Design review of a minibinder against a spore coat protein U domain

The target was a spore coat protein U domain-containing protein from Enterobacterales.

Target sequence: MKKIITVATLCLLSFSSLAASSPVSVSVSPGSYSHYSSIRITSKVDSVVIKQLIVNRGNCQDAEFASPWKPVRLGFGGAVSHEFTGKGLMVPCNVLEVVVQTSEGAWQFDFDS

Starting binder sequence: SEAKRMLLRMMNVKERLLALKGRKGSREFEEARREMEEILEEIRRNPERYAIYSLIFAAILRFVEEEVLNA

Co-folded model of the target and the binder:
Amino acid sequence: MKKIITVATLCLLSFSSLAASSPVSVSVSPGSYSHYSSIRITSKVDSVVIKQLIVNRGNCQDAEFASPWKPVRLGFGGAVSHEFTGKGLMVPCNVLEVVVQTSEGAWQFDFDS
Amino acid sequence: SEAKRMLLRMMNVKERLLALKGRKGSREFEEARREMEEILEEIRRNPERYAIYSLIFAAILRFVEEEVLNA
Repeated sequence: MKKIITVATLCLLSFSSLAASSPVSVSVSPGSYSHYSSIRITSKVDSVVIKQLIVNRGNCQDAEFASPWKPVRLGFGGAVSHEFTGKGLMVPCNVLEVVVQTSEGAWQFDFDS
Repeated sequence: SEAKRMLLRMMNVKERLLALKGRKGSREFEEARREMEEILEEIRRNPERYAIYSLIFAAILRFVEEEVLNA
């Protein structure tokens, strides 16, 4: 009885330390051109820094020469959008995975093709 | 400067692509296309290095896409 209770307590503590929810939400929409995708990051917390986006494991690249990605701090409900393109000329970025590197850790979001 | 050399390189490749737009299947066109893809990758990997010409690079890319590749 006492030994079983000790093991259960340890398992619950371990699970609780792994149960973190994302500080942001991510949506994908058509970009300015047919081969672009627009990725929007919205903060679900009072303050978070969005450091970097990794799209399709690097197979989509930053499409905005005039405004390349820069880290940005978002407040609750604050959002930022950025456009991505496939590698090459006129290669589409069909977003399947976005990794958002934040001040609260890295968070992965998966999308249907 | 390295940024100016890249701009001149990109302008040269743009003119080659434009001259070859009637022959998009040719080896010469594909070589120019590949060179442009290398230039774009370098600029995208190193945005701070090339920032002084970022608007010009965007305009060259738009021209190639609209006037050469979509034409």

All structures and effects on binding were computed with a model, and none was measured.

Trial 1 changed Arg62 to Val in helix 3 of the starting binder, which served as the first reference. The arginine had rested against target Tyr33 and hydrogen-bonded to target Tyr36. The modelled interaction got weaker. Valine only grazed Tyr33 and made no hydrogen bond, probably because it was too short and had no polar tip.

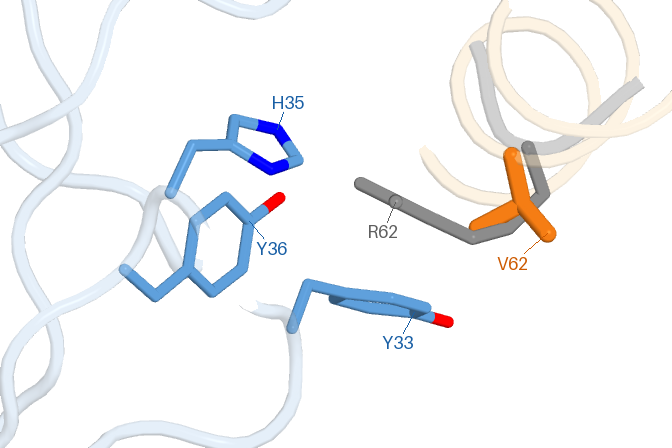
Binder Arg62 to Val near target Tyr33, His35 and Tyr36, with the old side chain gray, the new one orange and target residues blue. The close-ups each come from a single predicted structure, whose polar contacts are dashed; a bond that most other predictions lack is treated as absent in the text.

Trial 2 paired Arg62 to Tyr with Glu65 to Trp. Binder Glu65, a turn along from Arg62, had hydrogen-bonded to target His35 and touched target Met90. This variant was expected to be a much weaker binder. It could not be placed reliably on the target, so no contacts showed which ring was responsible.

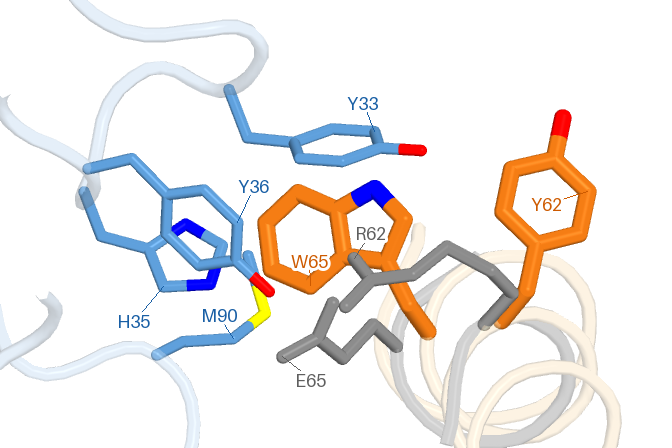
Binder Arg62 to Tyr and Glu65 to Trp, overlaid on the reference pose beside target Tyr33, His35, Tyr36 and Met90.

Trial 3 combined Leu40 to Phe, Leu61 to Tyr, Glu65 to Gln and Asn70 to Asp. Both binder leucines had packed against target Phe65, and Leu40 also against target Leu89. Glu65 had bonded to target His35, while Asn70 had just brushed target Met90. The modelled interaction became far weaker, with no dependable binding position. Two added rings may have crowded target Phe65, but the four effects could not be separated.

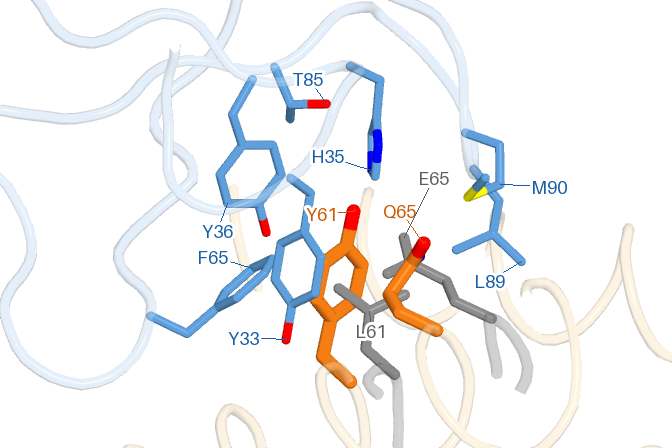
Binder Leu61 to Tyr and Glu65 to Gln among target His35, Tyr36, Phe65, Leu89 and Met90.

Trial 4 made the single substitution Glu65 to Phe, where the binder had met target His35 and Met90. The result was expected to be a stronger binder and became the reference. The new ring lay against target Tyr33, His35, Tyr36, Leu89 and Met90, which suggested that covering this aromatic and hydrophobic patch was worth more than the old hydrogen bond. Binder Leu55 and Ala58 also reached target Ala66, and binder Glu66 bonded to target Tyr33. Binder Pro47 and Arg62 lost their packing with target Pro68 and Tyr33, respectively.

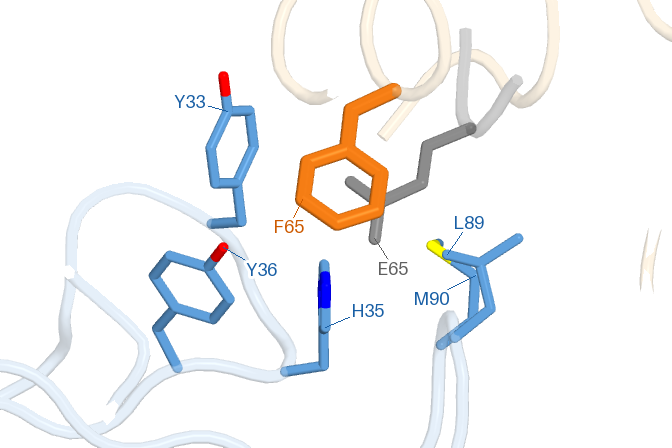
Binder Glu65 to Phe among target Tyr33, His35, Tyr36, Leu89 and Met90.

Trial 5 changed Leu40 to Tyr in binder helix 2, where the leucine had leaned on target Phe65. The modelled interaction weakened sharply, and no reliable complex emerged. With the neighbouring side chains as they then were, the larger, rigid ring may have lacked room.

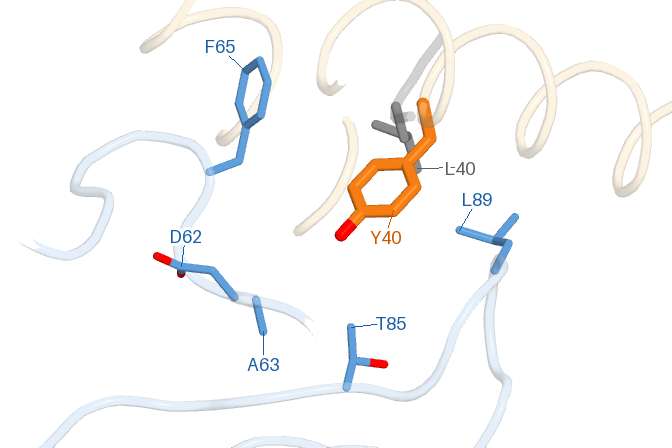
Binder Leu40 to Tyr near target Asp62, Ala63, Phe65, Thr85 and Leu89.

Trial 6 introduced Arg44 to Asp and Ala58 to Val. Binder Arg44 had hydrogen-bonded to target Gln61 and the backbone of target Asp62 while lying along Gln61 and Phe65. Ala58 had touched target Ala66. A much weaker binder was expected, and its placement was uncertain. A short acid could not donate arginine's hydrogen bonds, though the added bulk of valine may also have mattered.

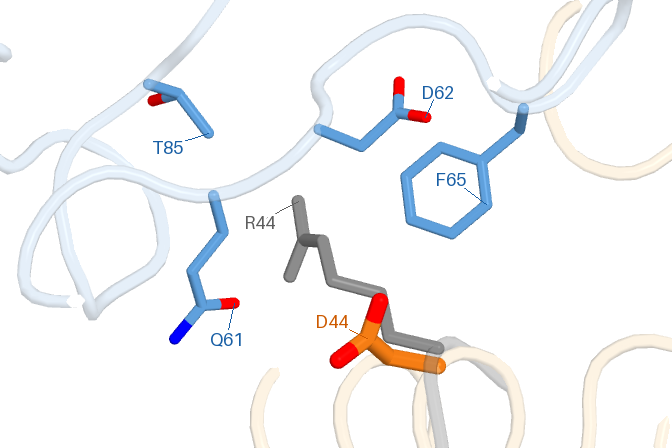
Binder Arg44 to Asp, overlaid on the reference pose beside target Gln61, Asp62, Phe65 and Thr85.

Trial 7 brought together Ala58 to Pro, Arg62 to Tyr, Phe65 to Leu and Ala71 to Gly. Binder Ala58 had met target Ala66, and Arg62 had skimmed target Tyr33. Binder Phe65 had covered the aromatic patch, and Ala71 had touched target Tyr33 and Met90. The modelled interaction got much weaker, leaving no trustworthy contacts. Proline may have disrupted helix 3, and losing the ring at 65 was another plausible cost.

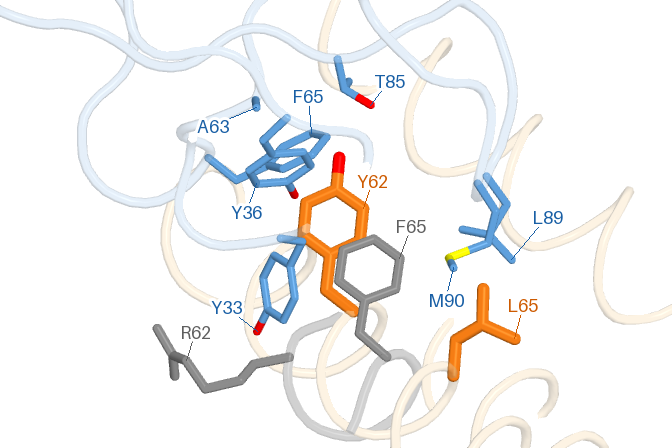
Binder Phe65 to Leu and Arg62 to Tyr, overlaid on the reference pose beside target Tyr33, Tyr36, Leu89 and Met90.

Trial 8 changed only Ala58 to Ile, opposite target Ala66. The variant was expected to be a far weaker binder. Isoleucine touched target Phe65 as well as Ala66, and binder Phe57 also reached that ring. However, binder Leu55 left target Ala66, and Glu66 lost its bond to target Tyr33. The branched side chain probably shifted helix 3 where a small residue had let it sit close.

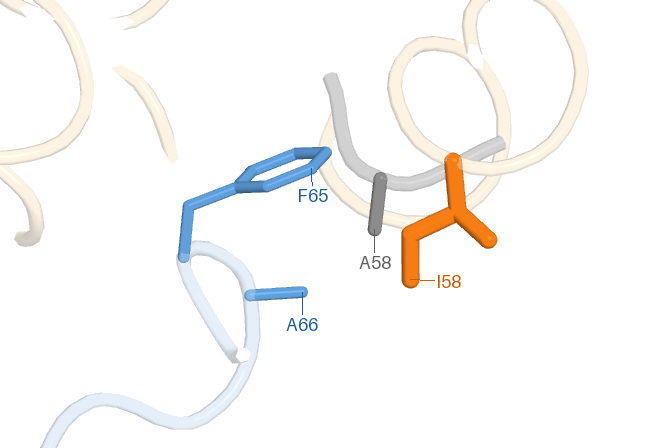
Binder Ala58 to Ile beside target Phe65 and Ala66.

Trial 9 joined Glu37 to Lys with Leu69 to Ile. Binder Glu37 had lain against target Gly88 and Leu89 and hydrogen-bonded to the Leu89 backbone, while Leu69 had touched target Leu89 and Met90. The modelled interaction was much weaker, and the binder found no clear position. Lysine could not accept a backbone hydrogen bond, a likely cost, although its effect was not isolated.

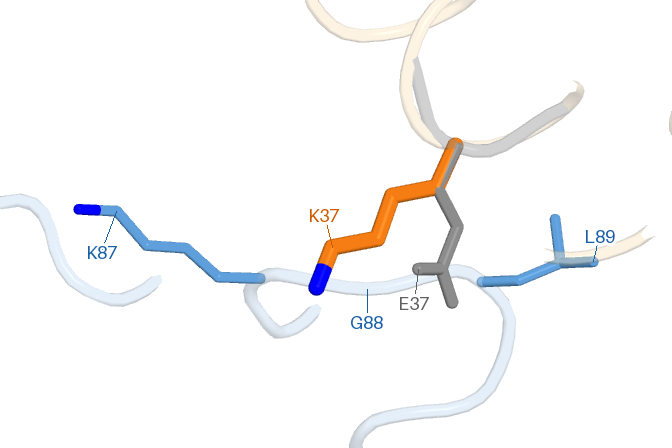
Binder Glu37 to Lys, overlaid on the reference pose beside target Lys87, Gly88 and Leu89.

Trial 10 changed binder Phe65 to Gln, replacing the ring that had contacted target Tyr33, His35, Tyr36, Leu89 and Met90. This was expected to give a much weaker binder. Glutamine hydrogen-bonded to His35 and Tyr36 but lost the packing. Polar bonds apparently could not make up for the nonpolar surface that the ring had buried.

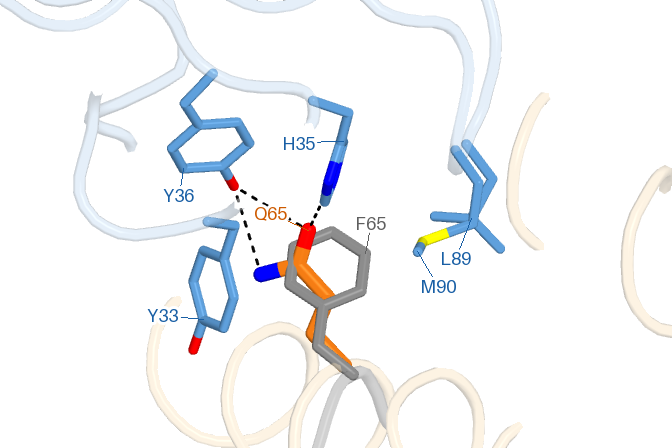
Binder Phe65 to Gln among target Tyr33, His35, Tyr36, Leu89 and Met90.

Trial 11 comprised Met36 to Glu, Leu40 to Trp, Ser54 to Met and Ala58 to Ile. Binder Met36, Leu40 and Ala58 had touched target Leu89, Phe65 and Ala66, respectively, and Ser54 had grazed the latter two. The modelled interaction got far weaker, with no settled arrangement. Ile58 had already been costly alone, and a charge beside target Leu89 or more bulk around target Phe65 may have added to that.

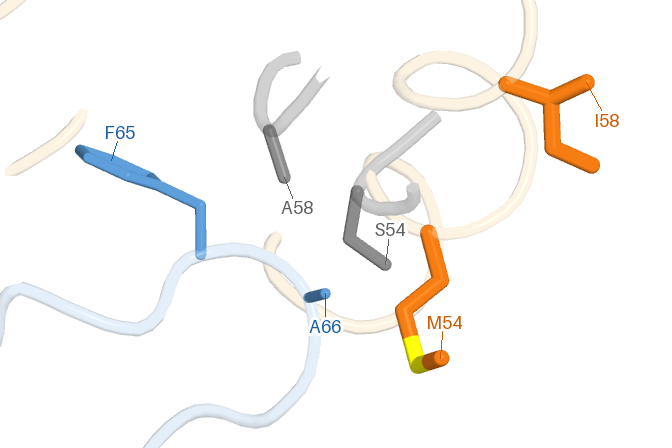
Binder Ala58 to Ile and Ser54 to Met, overlaid on the reference pose beside target Phe65 and Ala66.

Trial 12 changed Glu37 to Arg, at the binder's contact with target Gly88 and Leu89. The expectation was a much weaker binder, and no reliable pose was found. As with lysine, the likely cause was the loss of an acceptor for the Leu89 backbone, perhaps compounded by a positive charge near target Lys87.

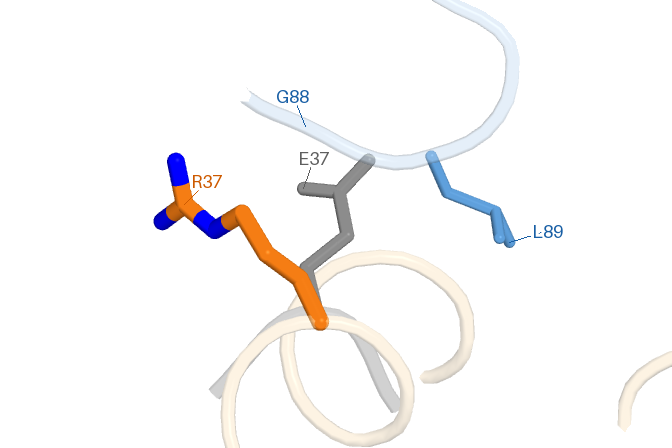
Binder Glu37 to Arg beside target Gly88 and Leu89.

Trial 13 combined Glu37 to Asp, Ile43 to Val, Arg44 to Ala and Leu61 to Lys. Binder Glu37 had bonded to the target Leu89 backbone. The other three had surrounded target Phe65, with Arg44 also bonding to target Gln61 and Asp62. The modelled interaction weakened greatly, and its geometry was uncertain. Trimming two side chains around target Phe65 and charging a third probably spoiled its hydrophobic enclosure.

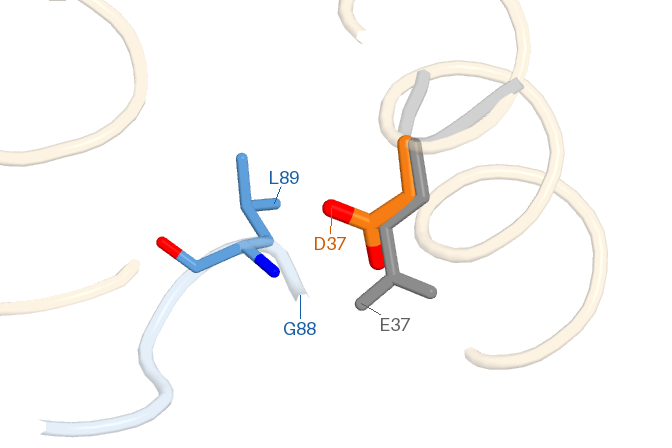
Binder Glu37 to Asp, overlaid on the reference pose beside target Gly88 and Leu89.

Trial 14 made two substitutions in binder helix 2, Arg33 to Phe and Ile43 to Leu. The arginine had touched target Leu89, and the isoleucine target Phe65. The modelled interaction got stronger, and both substitutions entered the reference. Phe33 spanned target Leu89 and Met90, and Leu43 stayed on target Phe65, while binder Leu55 and Ala58 left target Ala66. Wider hydrophobic cover at 33 or a better shape at 43 could have explained the gain.

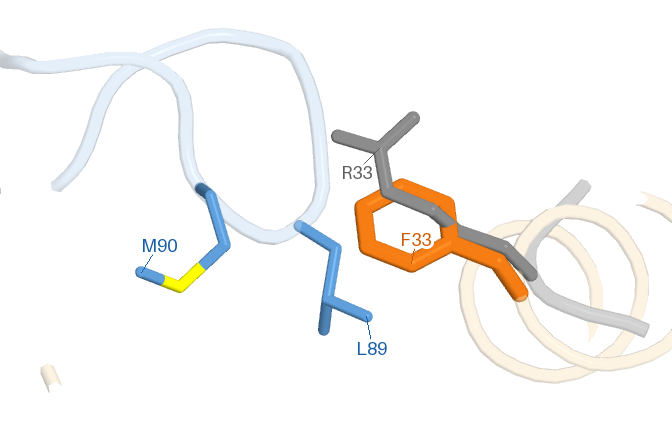
Binder Arg33 to Phe beside target Leu89 and Met90.

Trial 15 paired Glu37 to Asp with Leu40 to Tyr. Binder Glu37 had engaged target Gly88 and Leu89, and Leu40 had rested on target Phe65. The pair was expected to make a far weaker binder, with no well-defined complex. Shortening the acid did not rescue the tyrosine, which may still have been short of space.

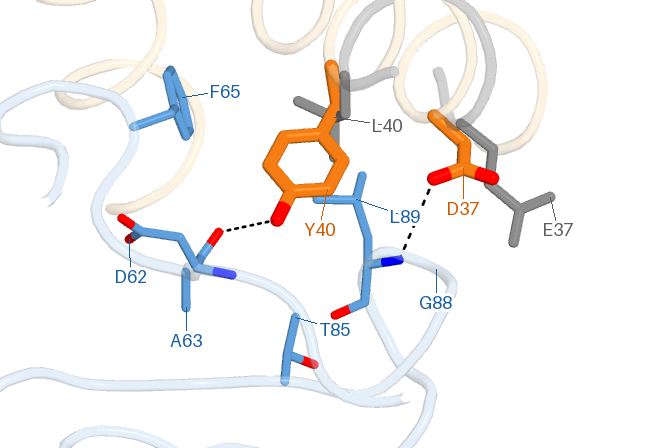
Binder Leu40 to Tyr and Glu37 to Asp near target Asp62, Phe65, Gly88 and Leu89.

Trial 16 repeated Glu37 to Asp and Leu40 to Tyr, adding Val13 to Ala and Leu61 to Ile. Binder Leu61, like Leu40, had touched target Phe65, whereas Val13 in helix 1 had no consistent target contact. This design was expected to be a stronger binder and became the reference.

Tyr40 hydrogen-bonded to target Tyr36 and nestled against target Phe65, Gly88 and Leu89. Asp37 kept the Leu89 backbone bond, Ile61 stayed on target Phe65, and Ala13 made no steady contact. Binder Glu41 and Arg44 gained bonds to the backbones of target Gly88 and Gly86, respectively, and Pro47 regained target Pro68. Arg44 left target Gln61, and Leu69 left target Leu89. The contrast with trial 15 pointed to Ile61, Ala13 or both, perhaps through repacking that made room for the tyrosine.

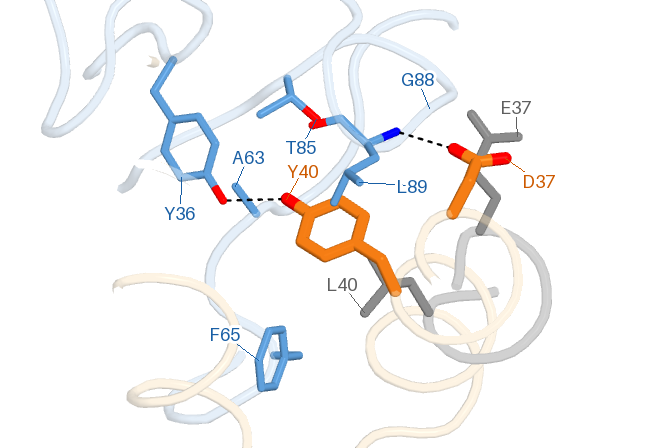
Binder Leu40 to Tyr and Glu37 to Asp near target Tyr36, Phe65, Gly88 and Leu89.

Trial 17 changed binder Phe33 to Leu, where the ring had covered target Leu89 and Met90. The modelled interaction became much weaker, and the binder could not be positioned with confidence. Hydrophobicity alone seemed insufficient, possibly because leucine lacked the reach and flat face of phenylalanine or the original arginine.

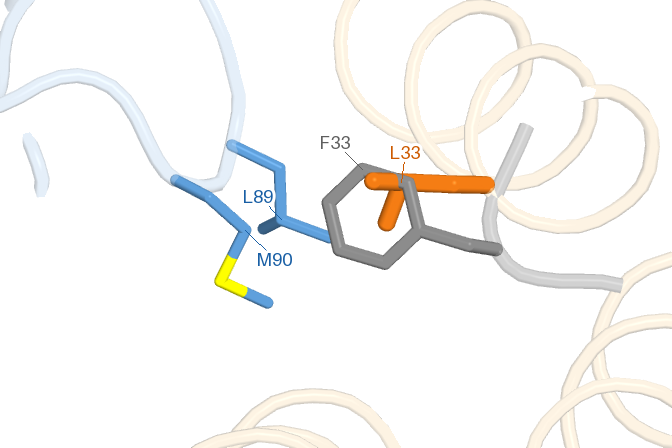
Binder Phe33 to Leu beside target Leu89 and Met90.

Trial 18 changed binder Leu43 to Ile, restoring the starting residue against target Phe65. A weaker binder was expected. Isoleucine still touched that ring, but binder Ser54 and Ala58 lost target Ala66 and Phe65, respectively. New packing of binder Glu41 against target Lys87 and Gly88, and of Arg44 against target Gln61, did not compensate. Leucine's shape probably let helix 3 sit better, suggesting that it had contributed in trial 14.

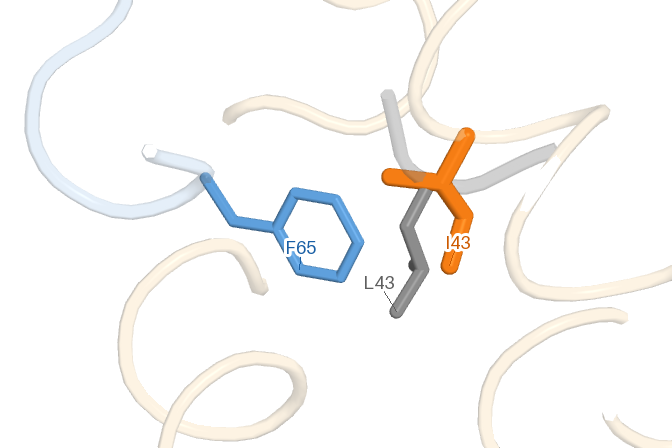
Binder Leu43 to Ile beside target Phe65.

The best design was that of trial 16, which was expected to be a much stronger binder than the start and had a confidently predicted interface. It carried Val13 to Ala, Arg33 to Phe, Glu37 to Asp, Leu40 to Tyr, Ile43 to Leu, Leu61 to Ile and Glu65 to Phe.

Final binder sequence: SEAKRMLLRMMNAKERLLALKGRKGSREFEEAFREMDEIYEELRRNPERYAIYSLIFAAIIRFVFEEVLNA

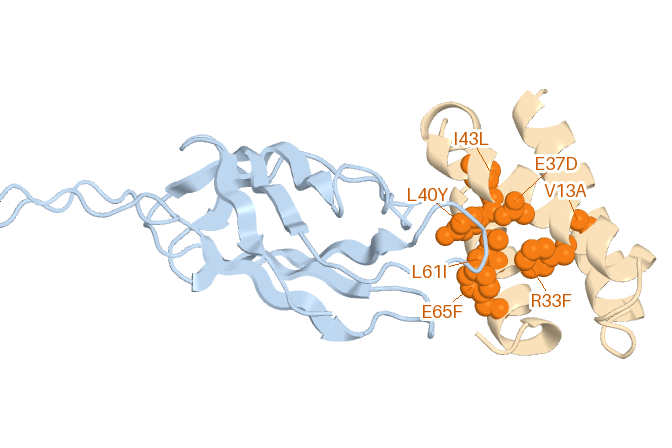
The whole final complex, with the target pale blue, the binder pale orange and side chains that differ from the start as orange spheres.

Overall, the predictions favored a binder whose helices 2 and 3 covered the hydrophobic side chains of the target's loops. The clearest preferences were phenylalanine at binder position 65, against target Tyr33, His35, Tyr36, Leu89 and Met90, and phenylalanine at 33, over Leu89 and Met90. Around target Phe65, they favored leucine over isoleucine at binder position 43, a small residue at 58 and an aliphatic one at 61. Tyrosine at 40 bridged three target loops, but was favored only in the company of Ala13, Asp37 and Ile61. An acid at binder position 37 and arginine at 44 supplied hydrogen bonds to the target backbone, although Arg44 was never changed alone.

The predictions disfavored a positive charge at binder position 37, leucine at 33, isoleucine at 58, valine at 62 and a polar side chain in place of the ring at 65. Added bulk around target Phe65 usually fared badly, and appeared to pay off only when the binder's own packing changed with it.